Designing a minibinder against toxin HicA

The target is toxin HicA from an Actinomycetes bacterium: MKKIEKSLRNLRNNPENAQFAELLAVCVYFFGKPHRHGGSHIVFRTGLLEDPRIVIQARGKSAMGYQVRQLLMLIDKMERDSSHD

The starting binder is: MEEEEIAEKYLKKFEKKFEKAKSPEEMQEVVKEMFEAFEKDGIPVEIAIKAYMKVAEVIEKLKQ

Backbone model:
């Protein structure tokens, strides 16, 4: 089983309590190096015209739930746009 | 200061793993491993983020 599939399952099952480190690692998987940061937040470029950036923030060890949901929506868009390999 | 000392320590620990990571899945694994090490060493998340960002910047230059 691919580790990214396990990570996405974890995020989908409980976005409100997702670990920040897991959200960050998934962002690195999909978007590569971070573009910018400030304090407890990190910015990635997505390569998508409609949603060119995603911001993730830590709240203690936890991610912010809405940012997890935003990421999952972006991933779904990417899969639709590249339905062919 | 503290972020810089932590970044330097973790750069030395993880530099080869980051350099060897050629696929997105390998990068995911190294990032997860690095943050697990931060947690084991008792490093607060805010400091860990700053240290990671400094390490990521150095690794980016090495891969250029």
């Amino acid at each position: 089983m691919k580790k990214i599939e396990k990570s996405l399952r974890n995020l989908r099952n409980n976005p409100e309590n997702a670990q920040f480190a897991e959200l960050l690692a998934v962002c690195v998987y999909f978007f590569g190096k971070p573009h910018r940061h400030g304090g407890s937040h990190i910015v990635f470029r997505t390569g998508l015209l409609e949603d060119p950036r995603i911001v993730i923030q830590a709240r203690g060890k936890s991610a912010m739930g809405y940012q997890v949901r935003q990421l999952l929506m972006l991933i779904d868009k990417m899969e639709r746009d590249s339905s062919h390999d | 200061m503290e972020e810089e000392e932590i970044a330097e320590k973790y750069l030395k620990k993880f530099e080869k793993k980051f350099e060897k990571a050629k696929s997105p899945e390998e990068m995911q694994e190294v990032v997860k491993e690095m943050f697990e090490a931060f947690e084991k060493d008792g490093i607060p998340v805010e400091i860990a983020i700053k240290a990671y960002m400094k390490v990521a910047e150095v690794i980016e230059k090495l891969k250029q």

None of these binders has been made or tested, so all structures and binding effects are predictions.

The first trial is E25R/I49L. Binder Glu25 hydrogen-bonds to the backbone of target Lys3, and binder Ile49 sits against target Phe20, Ser40 and Ile42. The result is a large predicted loss. The variant cannot be placed reliably, perhaps because arginine faces a lysine-rich patch or because leucine branches differently from isoleucine.

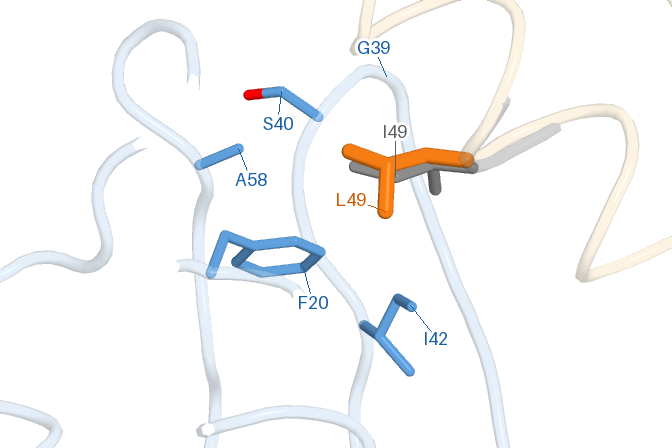
I49L overlaid on the earlier pose near target Phe20, Ser40 and Ile42, with the old side chain gray, the new one orange and target residues blue. Only one of the repeated predictions is pictured each time, with dashes for its possible hydrogen bonds; a bond that most other predictions lack is treated as absent in the text.

Trial 2, P24E/E29D/E46D, changes binder residues that touch target Tyr29, Lys3 (through a salt bridge) and Ser40, respectively. A large predicted loss follows. The first two contacts survive, while the binder's shorter Asp46 only grazes target Gly39, a small difference for so big an effect.

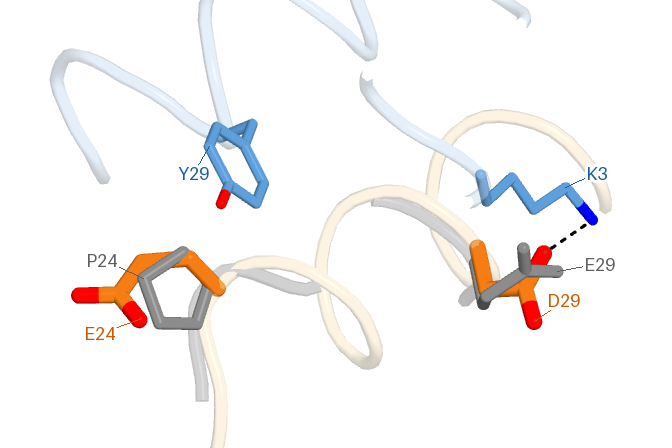
E29D and P24E with target Lys3 and Tyr29.

Trial 3 is V31M/V45W/I49A. Binder Val31 lies on target Leu24, Ala25 and Val28, binder Val45 meets target Ala58 and Gly60, and binder Ile49 is back in its patch around target Phe20. This too brings a large predicted loss. No dependable binding mode emerges; methionine might crowd a snug site, or alanine leave a hydrophobic gap.

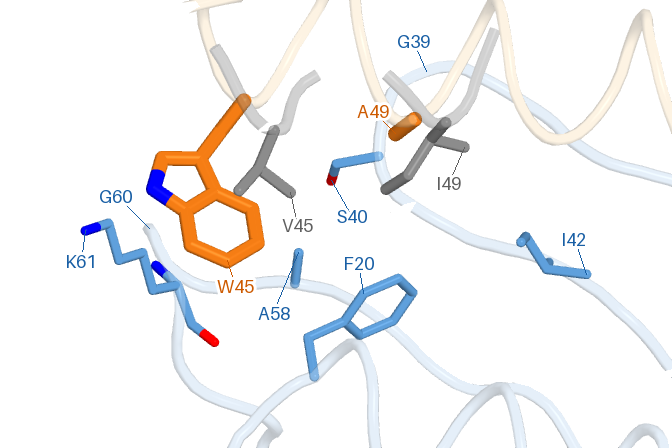
V45W and I49A overlaid on the earlier pose near target Phe20, Ile42, Ala58 and Gly60.

Trial 4 makes Q28L/V31K/E60Y. Besides Val31, it replaces binder Gln28, which touches target Ile4, Ala25 and Tyr29 and hydrogen-bonds to Ser7, and binder Glu60, which pairs with target Lys33. The predicted loss is large. Placement is again uncertain, plausibly because a charged lysine faces a nonpolar surface and a salt bridge is removed.

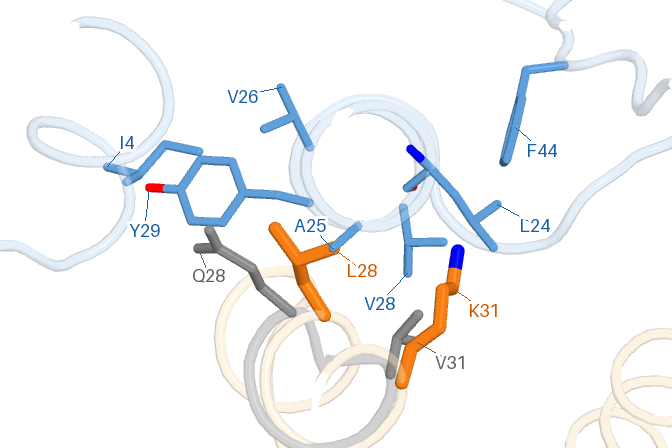
Q28L and V31K overlaid on the earlier pose near target Ile4, Leu24, Ala25, Val28 and Tyr29.

In trial 5, E29D/K32L/V45Y, the outgoing binder residues are Glu29, paired with target Lys3; Lys32, paired with target Glu22 and touching Ala25; and Val45, beside target Ala58 and Gly60. The outcome is a predicted gain, and this becomes the working design. Binder Asp29 keeps its salt bridge, and Leu32 contacts target Lys3 and Ala25. Binder Tyr45 reaches target Phe20, Gly60 and Lys61 and hydrogen-bonds to the Ala21 backbone. Extra buried surface may outweigh the lost Glu22 pairing.

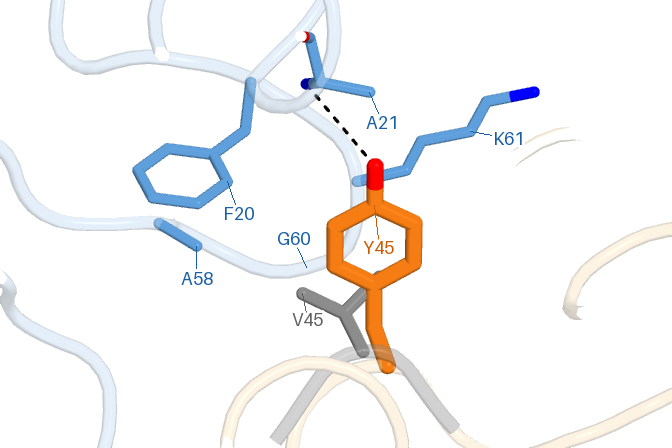
V45Y with target Phe20, Ala21, Gly60 and Lys61.

Trial 6 applies P24N/K50D/M53F. Binder Pro24 rests on target Tyr29, binder Lys50 brushes target Gly39, and binder Met53 lies along target Pro34, His37 and Ile42. Together they give a large predicted loss. Yet binder Asn24 hydrogen-bonds to the target's Tyr29 backbone, and binder Asp50 and Phe53 both engage target Arg36, so the contacts offer little explanation.

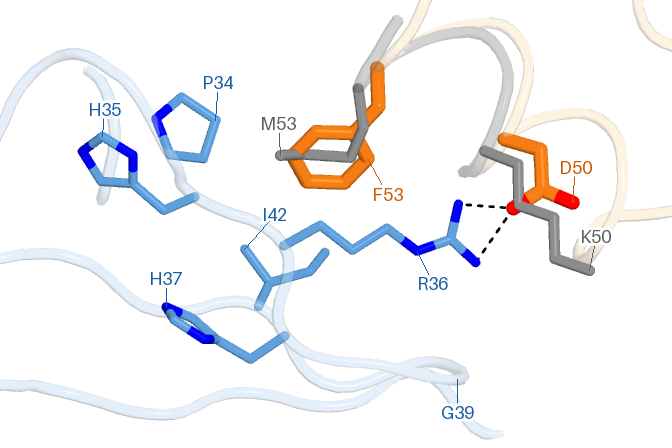
M53F and K50D with target Pro34, Arg36, His37 and Ile42.

Trial 7, Y45T/M53F/A56W, replaces the binder's broadly engaged Tyr45, the same Met53, and Ala56, which hardly reaches target Pro34. It yields a predicted loss. Binder Thr45 contacts only target Gly60, hydrogen-bonding to its backbone. Binder Phe53 spans target Pro34 to Arg36 plus Ile42, and binder Trp56 meets target Lys33 and Pro34. Rigid rings may fit this edge poorly.

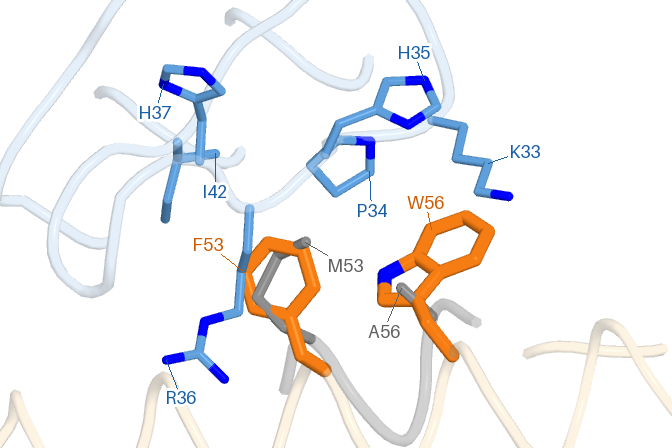
M53F and A56W with target Lys33, Pro34, His35, Arg36 and Ile42.

Trial 8 is M27E/Y52F/E57H. Binder Met27 touches target Val28, binder Tyr52 covers target Leu24, Pro34 and Ile42, and binder Glu57 skims target His37. The model returns a large predicted loss. Binder Glu27 and His57 make no lasting contact, and Phe52 no longer reaches target Ile42. Thinner hydrophobic coverage is a possible cause.

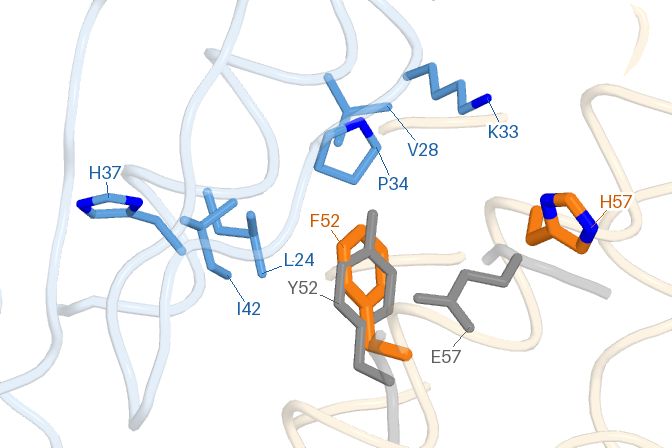
Y52F and E57H with target Leu24, Pro34, His37 and Ile42.

Trial 9, Q28A/M53F, again replaces binder Met53, along with Gln28, which now also touches target Lys3 and hydrogen-bonds to both the Ile4 backbone and Ser7. A predicted loss results. Binder Ala28 retains target Ile4, Ala25 and Tyr29, but the hydrogen bonds vanish, as does binder Asp29's salt bridge. Phe53 sits as in trial 7, and either substitution could be responsible.

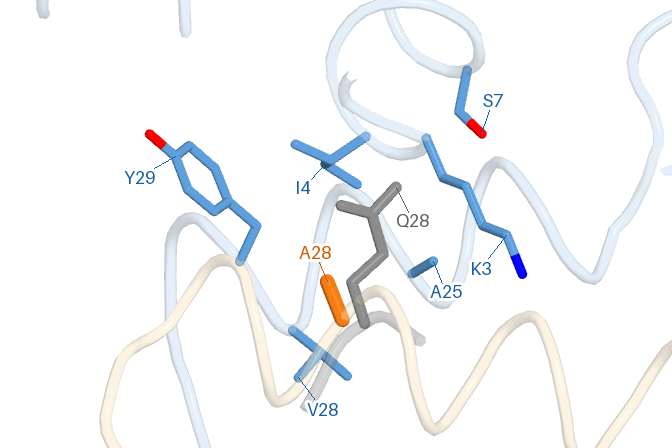
Q28A with target Lys3, Ile4, Ser7, Ala25 and Tyr29.

Trial 10 makes Q28F/Y45T, exchanging that hydrogen-bonding binder glutamine and the tyrosine beside target Phe20, Gly60 and Lys61. This is a predicted gain, and both substitutions enter the working design. Binder Phe28 spreads across target Lys3, Ile4, Ser7, Ala25, Val26 and Tyr29, while Thr45 keeps only target Gly60. Binder Asp29 leaves target Lys3, but binder Glu25 and Glu57 form salt bridges with target Lys2 and Arg36. A nonpolar residue may suit this largely hydrophobic site, though the substitutions' effects cannot be separated.

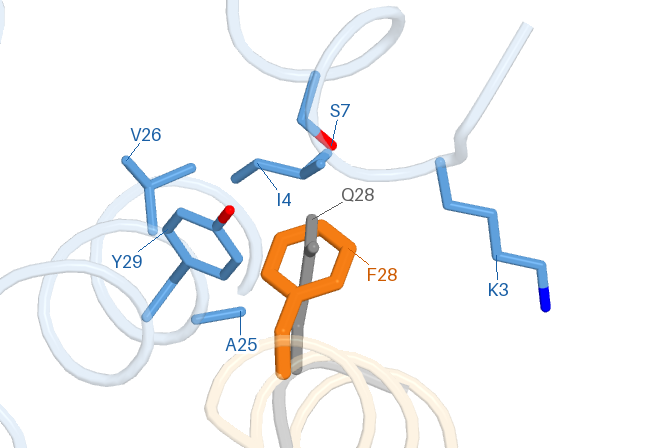
Q28F with target Lys3, Ile4, Ser7, Ala25, Val26 and Tyr29.

Trial 11 is F28A/M53F/A56W. It replaces the binder's new Phe28; Met53, now against target Pro34, His35, Arg36 and Ile42; and Ala56, at the fringe of target Pro34. The combination gives a predicted loss. Binder Ala28 holds only target Ile4, Ala25 and Tyr29. Phe53 keeps methionine's partners and Trp56 meets target Lys33 and Pro34, but binder Glu57 separates from target Arg36, perhaps displaced by the rings.

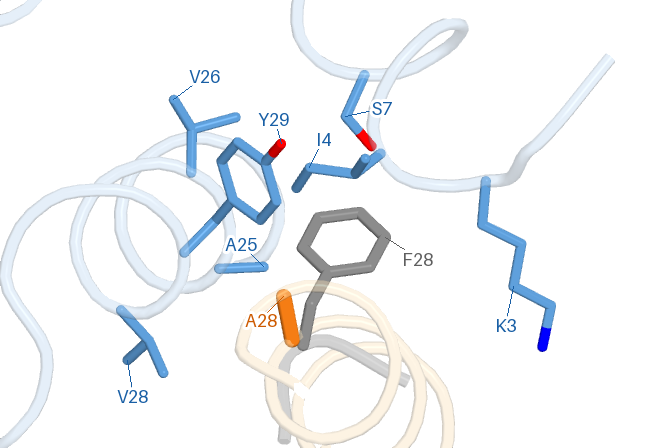
F28A with target Ile4, Ala25, Val26 and Tyr29.

Trial 12 makes only M53F/A56W, replacing the same binder residues near target Pro34. Here the predicted loss is large. Phe53 again keeps its partners, Trp56 touches just target Lys33, and the Arg36 salt bridge breaks. This pair is therefore unfavorable without any change at binder position 28, although the contacts do not show why it fares worse than trial 11.

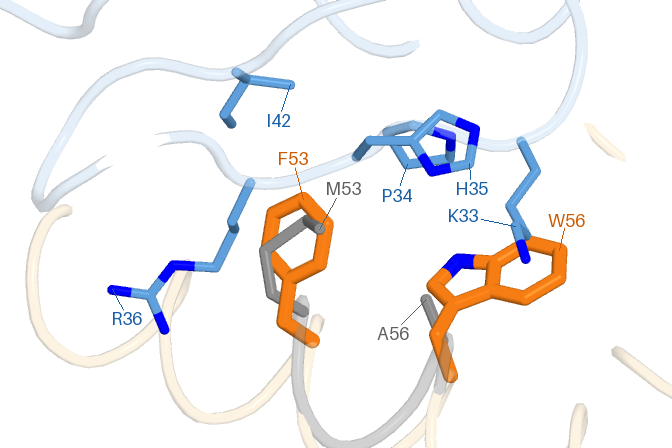
M53F and A56W with target Lys33, Pro34, His35, Arg36 and Ile42.

Trial 13 is E25Y/I49F/Y52M. Binder Glu25 pairs with target Lys2, binder Ile49 covers target Phe20, Ser40 and Ile42, and binder Tyr52 lies on target Leu24 and Pro34. A large predicted loss ensues. The complex has no trustworthy arrangement, as in the other trials altering Ile49, which suggests that this site is selective about shape.

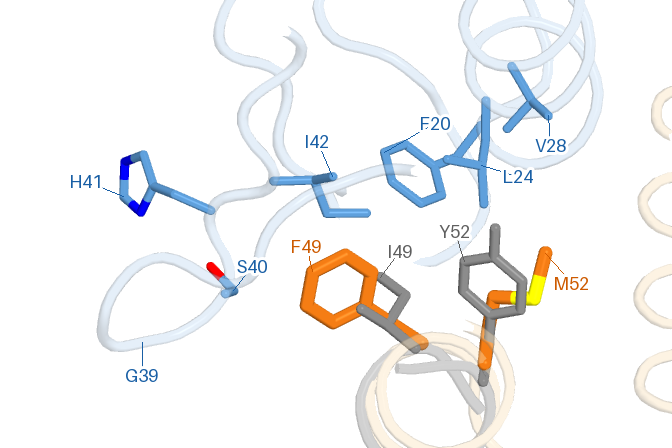
I49F and Y52M with target Phe20, Leu24, Ser40 and Ile42.

Trial 14, F28A/D41A/M53F, changes binder Phe28 and Met53, with the partners just described, and Asp41, which has no persistent partner. It produces a large predicted loss. Ala28 covers less surface, Ala41 stays out of contact, and binder Thr45 and Glu57 lose target Gly60 and Arg36. Phe53 keeps its contacts but remains a suspect, since every variant carrying it has lost ground.

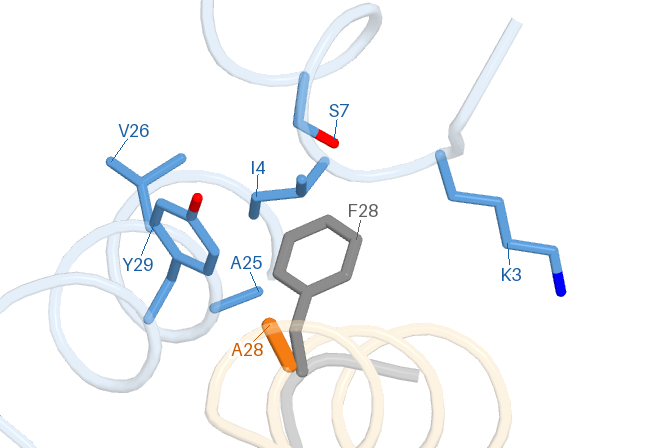
F28A with target Ile4, Ser7, Ala25 and Tyr29.

Trial 15, F28A/E39S, replaces binder Phe28 in its site around target Ile4, and binder Glu39, which forms a salt bridge with target Lys61. Predicted binding is essentially unchanged, and the working design stays. Binder Ser39 hydrogen-bonds to Lys61, while binder Glu25, Asp29 and Leu32 pick up target Tyr29, Lys3 and Glu22. These contacts may compensate for the smaller Ala28, so the ring appears dispensable here.

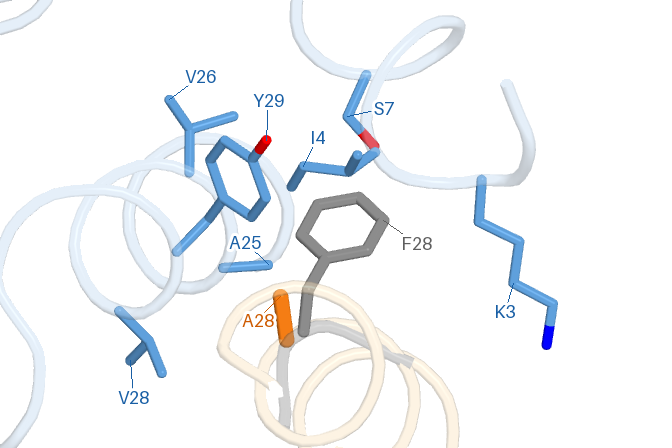
F28A with target Lys3, Ile4, Ala25 and Tyr29.

Trial 16 is F28A/E46A/Y52L. Alongside Phe28, it changes binder Glu46, now without a steady partner, and Tyr52, on target Leu24 and Pro34. The result is a large predicted loss. Binder Leu52 keeps those partners, but Ala28 touches only target Ile4 and Tyr29, and the salt bridges to target Lys2 and Lys61 disappear. Since trial 15 tolerates F28A, the other substitutions are likelier causes.

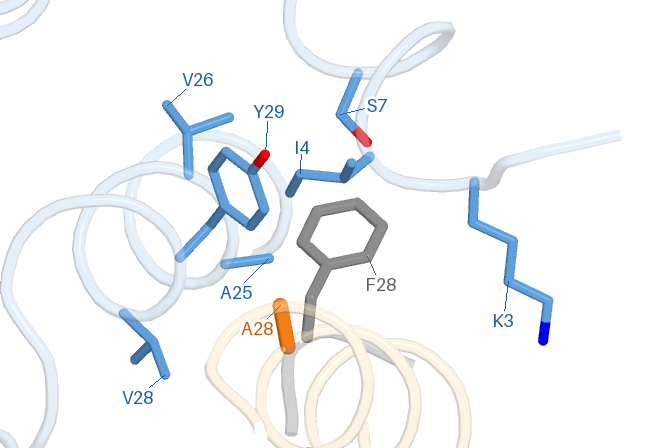
F28A with target Ile4, Ala25, Val28 and Tyr29.

The best design comes from trial 10. It carries Q28F/E29D/K32L/V45T and shows a large predicted gain over the start, with a confidently modelled interface: MEEEEIAEKYLKKFEKKFEKAKSPEEMFDVVLEMFEAFEKDGIPTEIAIKAYMKVAEVIEKLKQ

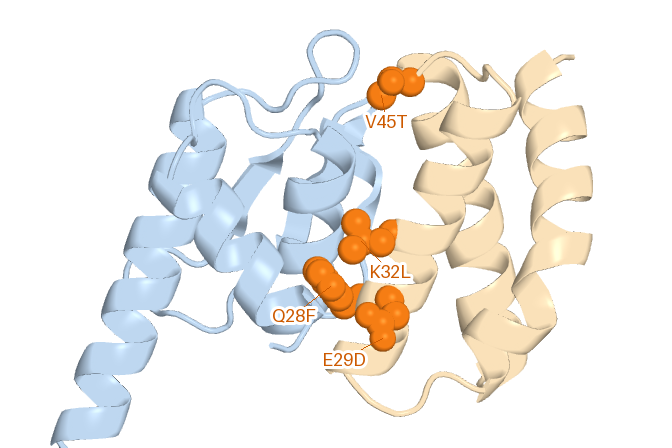
The final complex, with the target pale blue, the binder pale orange and side chains that differ from the start as orange spheres.

The predictions favor a hydrophobic center on the binder's second and third helices. Binder Val31, Leu32 and Phe35 cover the target helix around Ala21, Leu24 and Ala25, with Phe28 alongside, where alanine can also serve. Branched Ile49, aromatic Tyr52 and flexible Met53 cover target Phe20, Leu24, Pro34 and Ile42. At the rim, binder glutamates 25, 39, 57 and 60 complement target Lys2, Lys61, Arg36 and Lys33, and binder position 45 accepts threonine or tyrosine.

The predictions argue against replacing binder Pro24, Val31, Ile49 or Tyr52, and against phenylalanine at binder position 53, with or without tryptophan at 56. These warnings all rest on combined substitutions, so each position's own contribution remains an inference.